The target was a PepSY domain-containing protein from Nitrospira, possibly a single domain of the full protein.

Target sequence: MGLTFRRRGGRVLAALLALAWEVGPPPLWANPAQDRLAAMSEVERSEALAVFVESGGHSCRTVARTFFQGEDAKGNVFWDVECTGGESYVVVIKNDVPGSTRVMTCRRLRAVAGAGCFKKLE

The starting design was a 92-residue minibinder: DEEEIKKLFEKLMKKEASSSGGSFMKKLKKAAEAAASDDDDGDGKNSPYSVLYEMMKRFANDSPEELYEKFKDIMSVFSPKFIIKMFKKLLQ

The site on the target combined a largely nonpolar helical surface (Ala33, Leu37, Ala48, Val51, Phe52), acidic residues (Glu44, Glu47, Glu54) and a strand (Thr101 to Val103), with Arg108 nearby. All structures and binding outcomes were computational predictions, and none was measured experimentally. Each design was made from, and compared with, the best one so far, termed the reference. Mutations always refer to the binder.

## Design 1

D43F, E54R and R58Y replaced binder Asp43, salt-bridged to target Arg108; binder Glu54, lying against the target's own Glu54 and Ser55; and binder Arg58, salt-bridged to target Glu54 and hydrogen-bonded to the Arg61 backbone. Predicted binding was impaired. No reliable pose emerged, possibly because the salt bridges were removed.

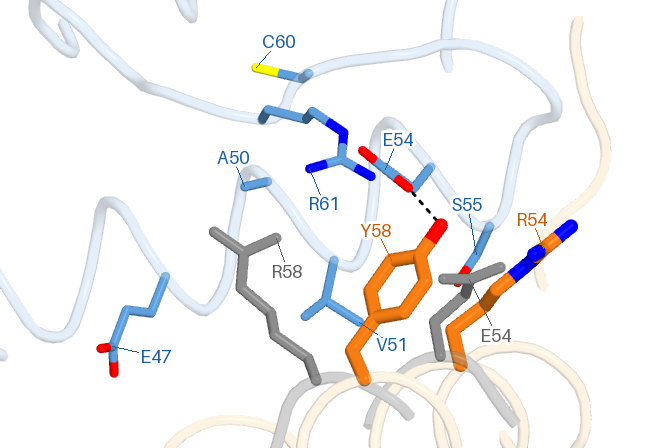
R58Y and E54R near target Glu47, Glu54, Ser55 and Arg61, with old side chains gray, new ones orange and target residues blue. The close-ups each come from a single predicted structure, whose polar contacts are dashed; the text follows the consensus of the predictions, so the two can differ.

## Design 2

D43E, R58E and D73E altered the binder's partners for target Arg108, Glu54 and Met40, respectively. Carrying them, the binder was predicted to be far weaker than the reference. Its placement was uncertain, and the charge reversal facing target Glu54 was the likeliest culprit.

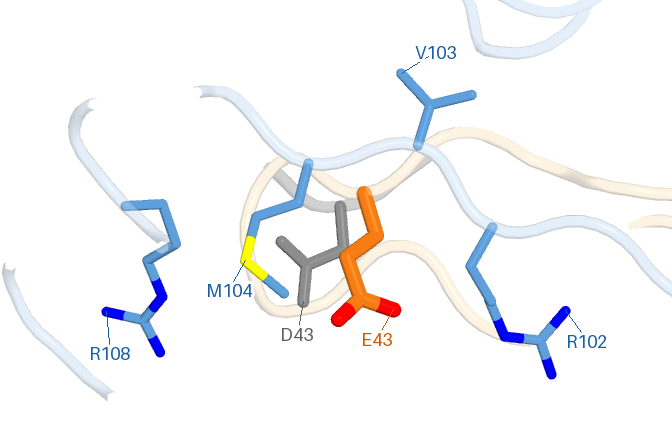
D43E with target Arg102, Val103, Met104 and Arg108.

## Design 3

V51I enlarged binder Val51, which rested on target Phe52, while R58I replaced the arginine paired with target Glu54. The computed comparison strongly favored the reference. The pose was unresolved, but isoleucine could supply neither arginine's charge nor its side-chain hydrogen bonds.

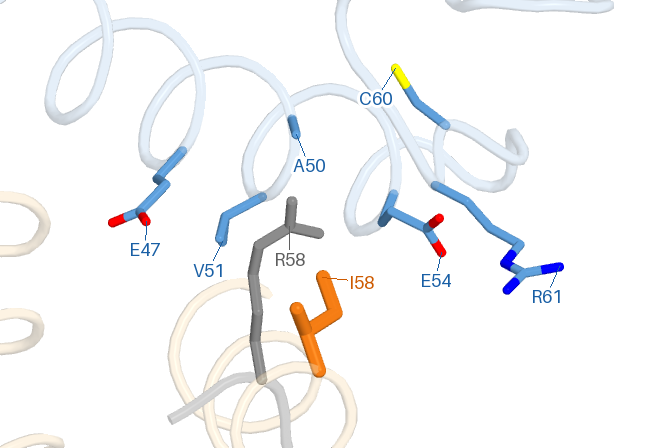
R58I with target Glu47, Val51, Glu54, Cys60 and Arg61.

## Design 4

D41E changed a loop residue without steady contacts, E54D shortened the acid beside target Glu54, and F82Y added a hydroxyl to the ring against target Pro98. The predicted verdict was worse binding. No dependable complex was obtained, leaving the cause unclear.

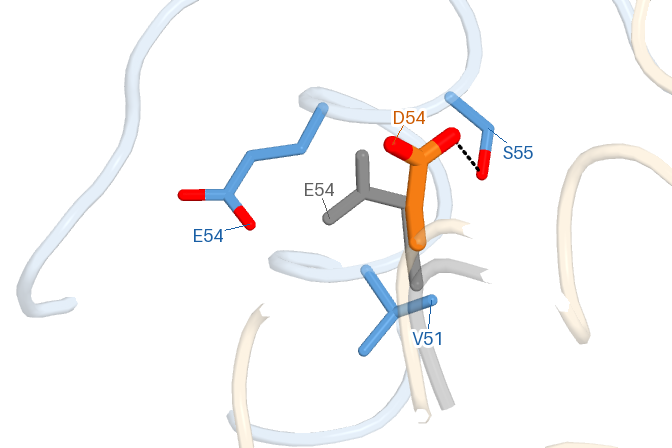
E54D with target Val51, Glu54 and Ser55.

## Design 5

G42A and K45G changed the binder loop, where Gly42 had no steady partner and Lys45 grazed target Thr101. Here predicted binding held about steady. The new residues contributed as little as the old. Binder Asp43 lost its salt bridge to target Arg108, suggesting that this pairing was not essential.

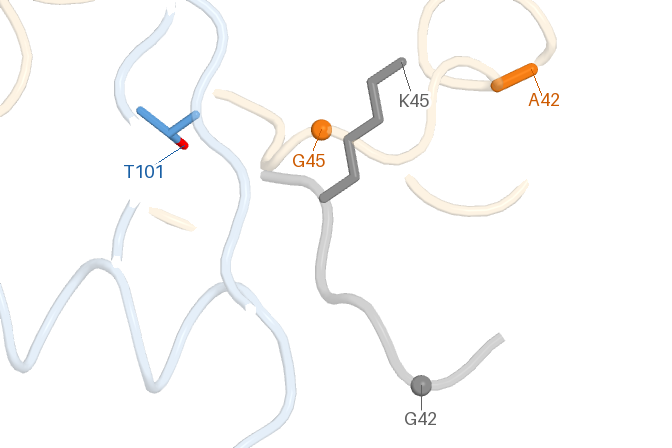
K45G and G42A with target Thr101.

## Design 6

K45S replaced the lysine grazing target Thr101, and E54D again shortened the acid beside target Glu54. The prediction placed this design below the reference, without a trustworthy pose. Since glycine had been tolerated at binder position 45, suspicion fell on the aspartate, which retained the like charge with less reach.

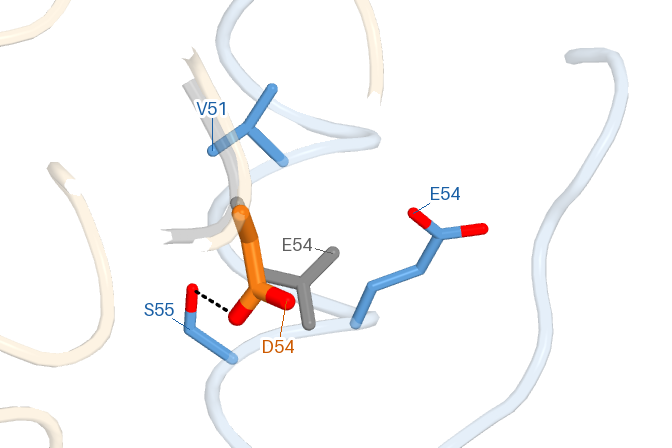
E54D beside target Val51, Glu54 and Ser55.

## Design 7

R58H, F59Y and V77P changed the partner of target Glu54, the ring against target Glu47 and Val51, and the valine contacting target Ala33, Phe52 and Ile93. Modelled binding was severely impaired, and the binder could not be placed reliably. Proline may have distorted the binder's fourth helix, while histidine lacks arginine's length and dependable charge.

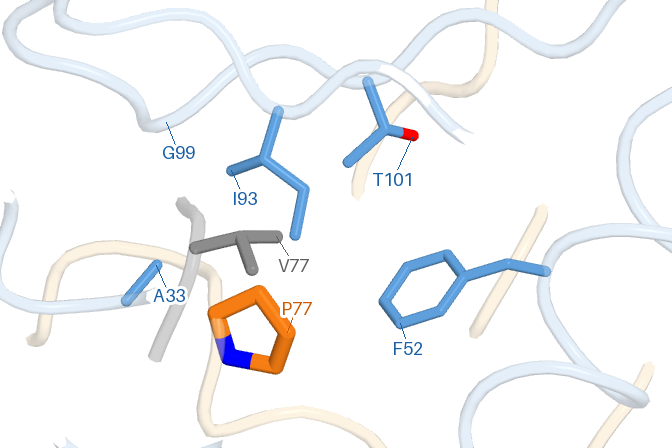
V77P with target Ala33, Phe52, Ile93 and Thr101.

## Design 8

I74T and S76T altered the fourth helix, where binder Ile74 met target Ala48 and Phe52, and binder Ser76 met target Arg36. The resulting binder was expected to be weaker than the reference. Its pose was uncertain; a smaller, polar threonine plausibly suited the nonpolar patch less well than isoleucine.

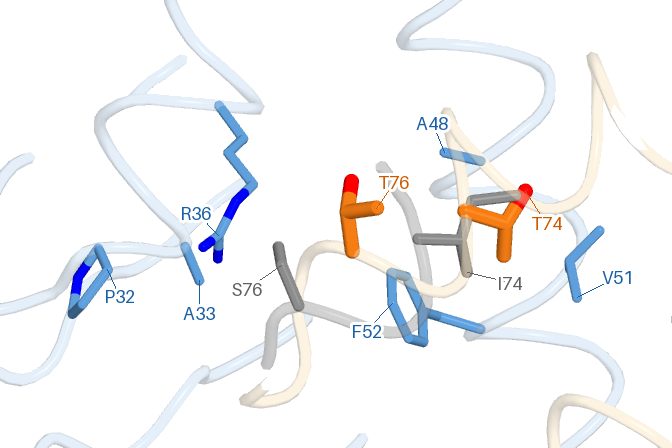
I74T and S76T with target Arg36, Ala48, Val51 and Phe52.

## Design 9

N46H replaced an asparagine hydrogen-bonded to target Ser55, Thr101 and the backbone of Phe52 and Gly56, while D73I replaced the aspartate against target Met40. The computed comparison was roughly a tie. Binder His46 held no steady contact, whereas Ile73 reached target Met40 and Glu44. Either a gain offset a loss, or the asparagine's network mattered little.

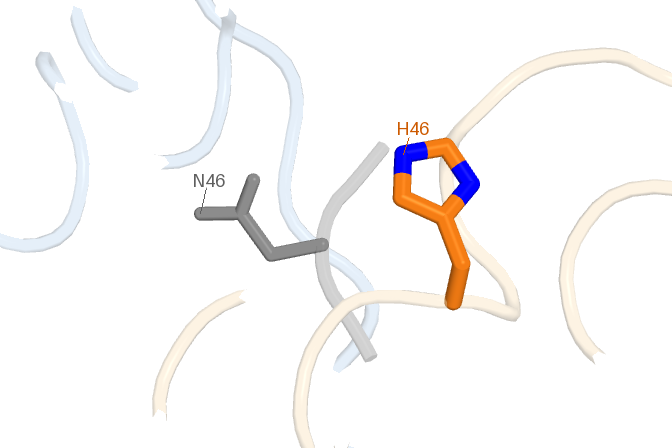
N46H, with the old binder laid onto the new pose and no target residue close enough to draw.

## Design 10

V51A, E54D and F59Y changed binder residues lying against target Phe52, Glu54 and Ser55, and Glu47 and Val51, respectively. The predicted verdict was much worse binding, with no credible pose. Alanine may have left target Phe52 poorly covered, although both other mutations had also appeared in weaker designs.

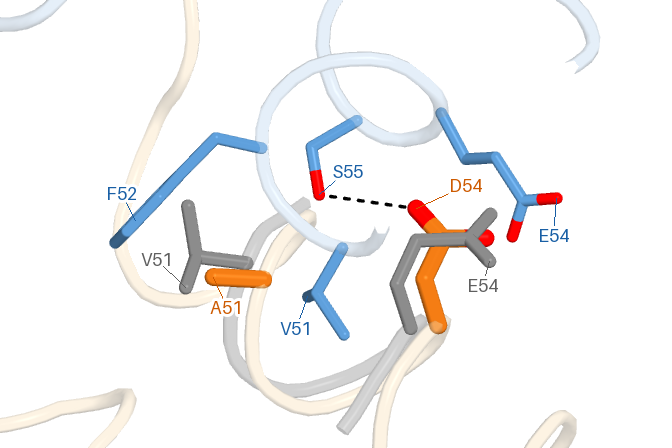
E54D and V51A with target Val51, Phe52, Glu54 and Ser55.

## Design 11

G42S changed the loop glycine that lacked a steady partner, and D73Y replaced the aspartate against target Met40. Here predicted binding rose sharply, and this design became the reference. Binder Ser42 only brushed target Arg108, but Tyr73 lay against target Met40 and Glu44 and hydrogen-bonded to Glu47. The tyrosine probably mattered more, offering a broad surface to the methionine and removing an acid from an acidic neighborhood, though it was not tested alone.

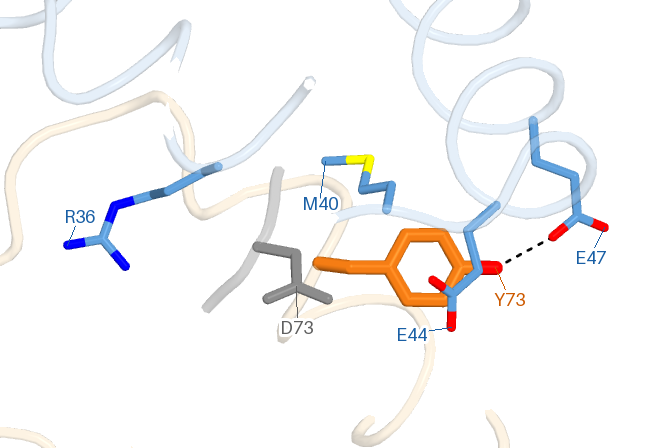
D73Y with target Arg36, Met40, Glu44 and Glu47.

## Design 12

E16K changed a residue without steady contacts, D43G removed the side chain against target Met104 and Arg108, and Y73N replaced the ring over target Met40 and Glu44. The prediction ranked this design below the reference. Binder Lys16 and Gly43 made no steady contacts, and Asn73 only hydrogen-bonded to target Glu44. Lost packing against Met40 was a plausible cause, alongside the shortened loop residue.

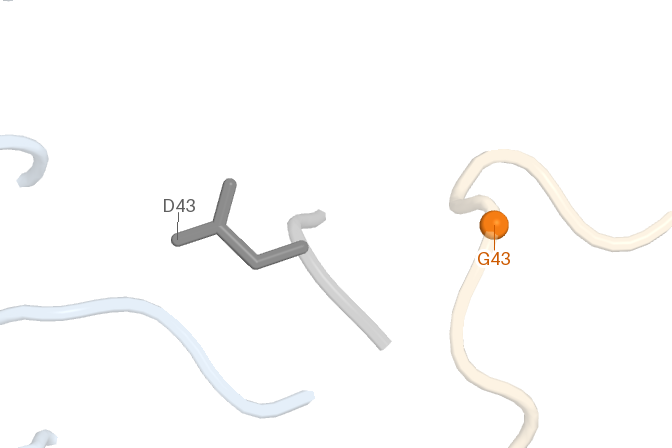
D43G, with the old binder laid onto the new pose and no target residue near enough to show.

## Design 13

N46S shortened the asparagine bonded to target Phe52, Ser55, Gly56 and Thr101, and M55F replaced a methionine skimming target Val51. Predicted binding was essentially unchanged. Binder Ser46 kept only the bond to target Ser55, and Phe55 remained marginal, while binder Val51 and Phe78 gained contacts with target Ser55 and Phe52, respectively. The asparagine's network again appeared replaceable.

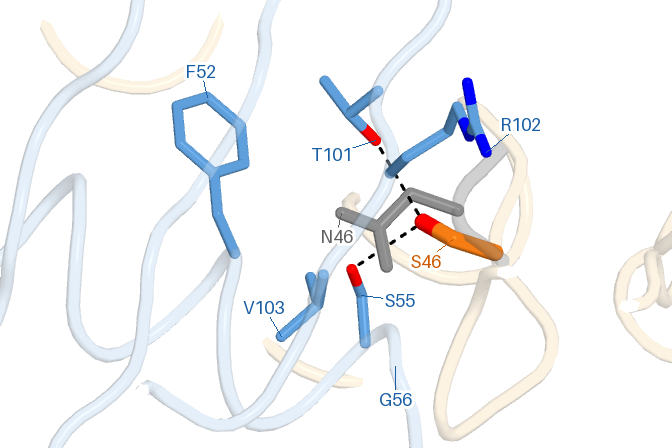
N46S with target Phe52, Ser55, Gly56 and Thr101.

## Design 14

S42A, R58E and I74L changed the serine brushing target Arg108, the arginine bound to target Glu54 and the Cys60 and Arg61 backbone, and the isoleucine against target Ala48 and Val51. With these mutations, the binder was expected to be far weaker than the reference. No convincing pose was found, consistent with repulsion between binder Glu58 and target Glu54.

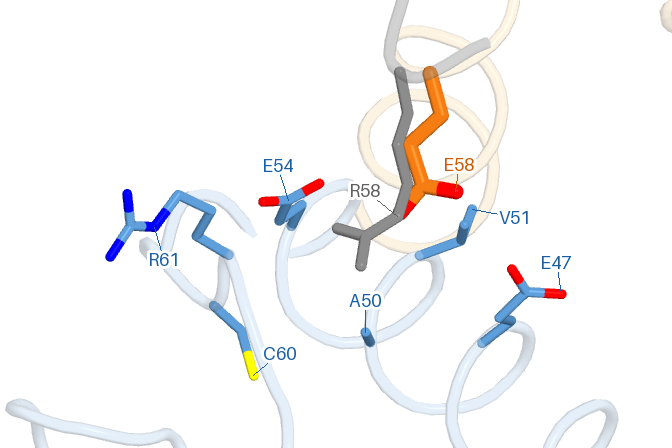
R58E with target Glu47, Glu54, Cys60 and Arg61, the variant laid onto the earlier design's pose.

## Design 15

V51F, R58E and F59N replaced binder residues contacting target Phe52, Glu54 and Glu47, respectively. The computed advantage lay heavily with the reference. The binding mode was undetermined; the charge reversal may have been compounded by crowding at binder position 51 and loss of the ring at 59.

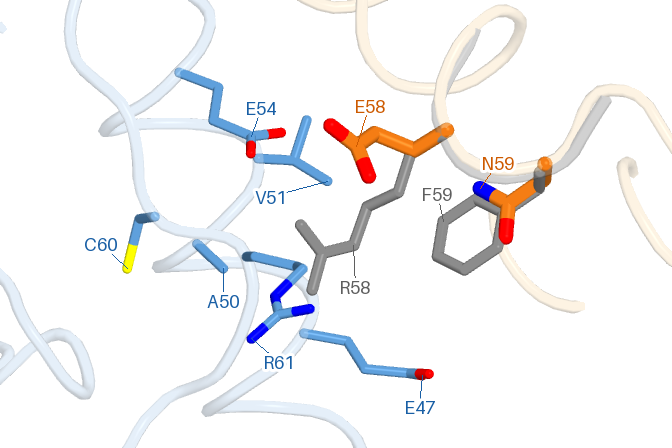
R58E and F59N with target Glu47, Val51, Glu54 and Arg61, the variant laid onto the earlier design's pose.

## Design 16

D43S and R58Q neutralized the partners of target Arg108 and Glu54, while F82H replaced the ring against target Val97 and Pro98. The predicted verdict was worse binding. Binder Ser43 merely grazed target Arg102 and Val103, and His82 retained only Pro98. Binder Gln58 hydrogen-bonded to target Glu54 but lacked the salt bridge and backbone bonds, suggesting that polarity alone could not replace arginine.

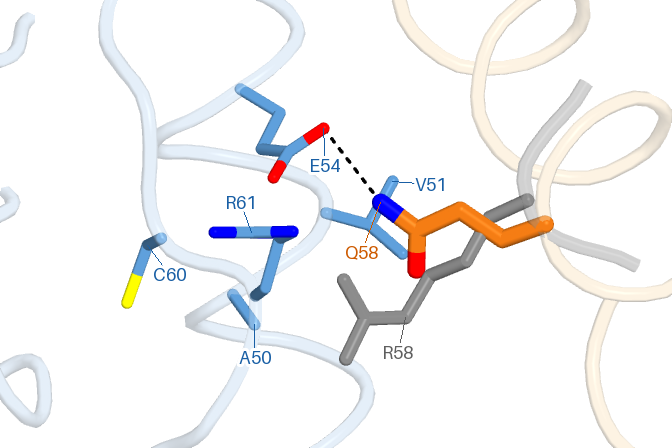
R58Q with target Val51, Glu54, Cys60 and Arg61.

## Design 17

E54A removed the acid beside target Glu54 and Ser55, while A60P and L67F changed residues without steady target contacts. Here predicted binding rose, making this design the reference. Binder Ala54 kept the packing without the like charge, and binder Ser50 and Val51 gained hydrogen bonds to target Ser55, although Tyr73 lost its bond to target Glu47. Relieved repulsion and a closer approach were plausible reasons. Binder Pro60 and Phe67 still made no steady contact but may have acted through the fold.

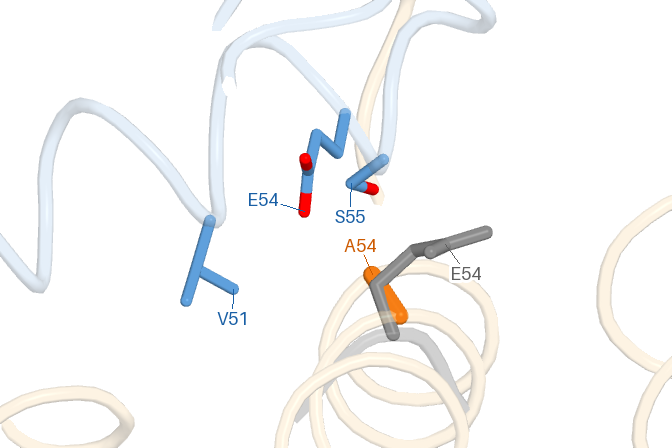
E54A with target Val51, Glu54 and Ser55.

## Requirements of the target

Design 17 was the best overall, carrying G42S, D73Y, E54A, A60P and L67F. It had a confidently modelled interface and was predicted to bind far better than the starting design.

Final sequence: DEEEIKKLFEKLMKKEASSSGGSFMKKLKKAAEAAASDDDDSDGKNSPYSVLYAMMKRFPNDSPEEFYEKFKYIMSVFSPKFIIKMFKKLLQ

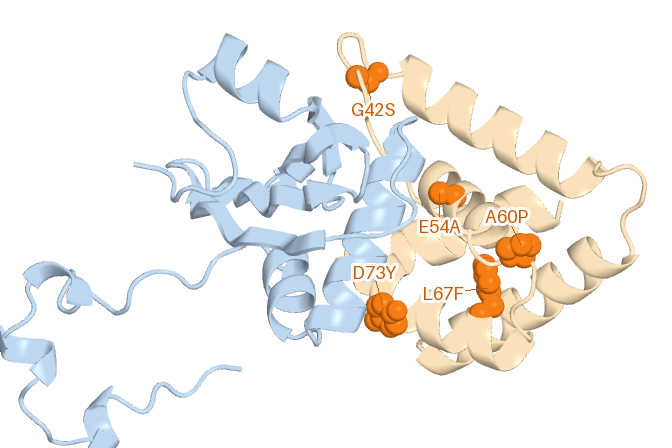
The final complex, with the target pale blue, the binder pale orange and side chains differing from the start as orange spheres.

Because mutations were always combined, preferences at individual positions remained inferences. The predictions most consistently favored arginine at binder position 58, which finally paired with target Glu47 and Glu54 and bonded to the Cys60 and Arg61 backbone; every design replacing it fared worse. They also favored a small, neutral residue at binder position 54 and a large aromatic at 73, covering target Met40 and Glu44. Binder Val51, Phe59, Ile74 and Val77 supplied nonpolar packing around target Val51 and Phe52, and Phe82 covered target Pro98. The binder loop was more forgiving at positions 42, 45 and 46, although Asp43 was replaced only in weaker designs.

The predictions argued against acids facing the target's glutamates, arginine or aspartate at binder position 54, polar or resized residues in the nonpolar patch, and proline in the contacting part of the fourth helix.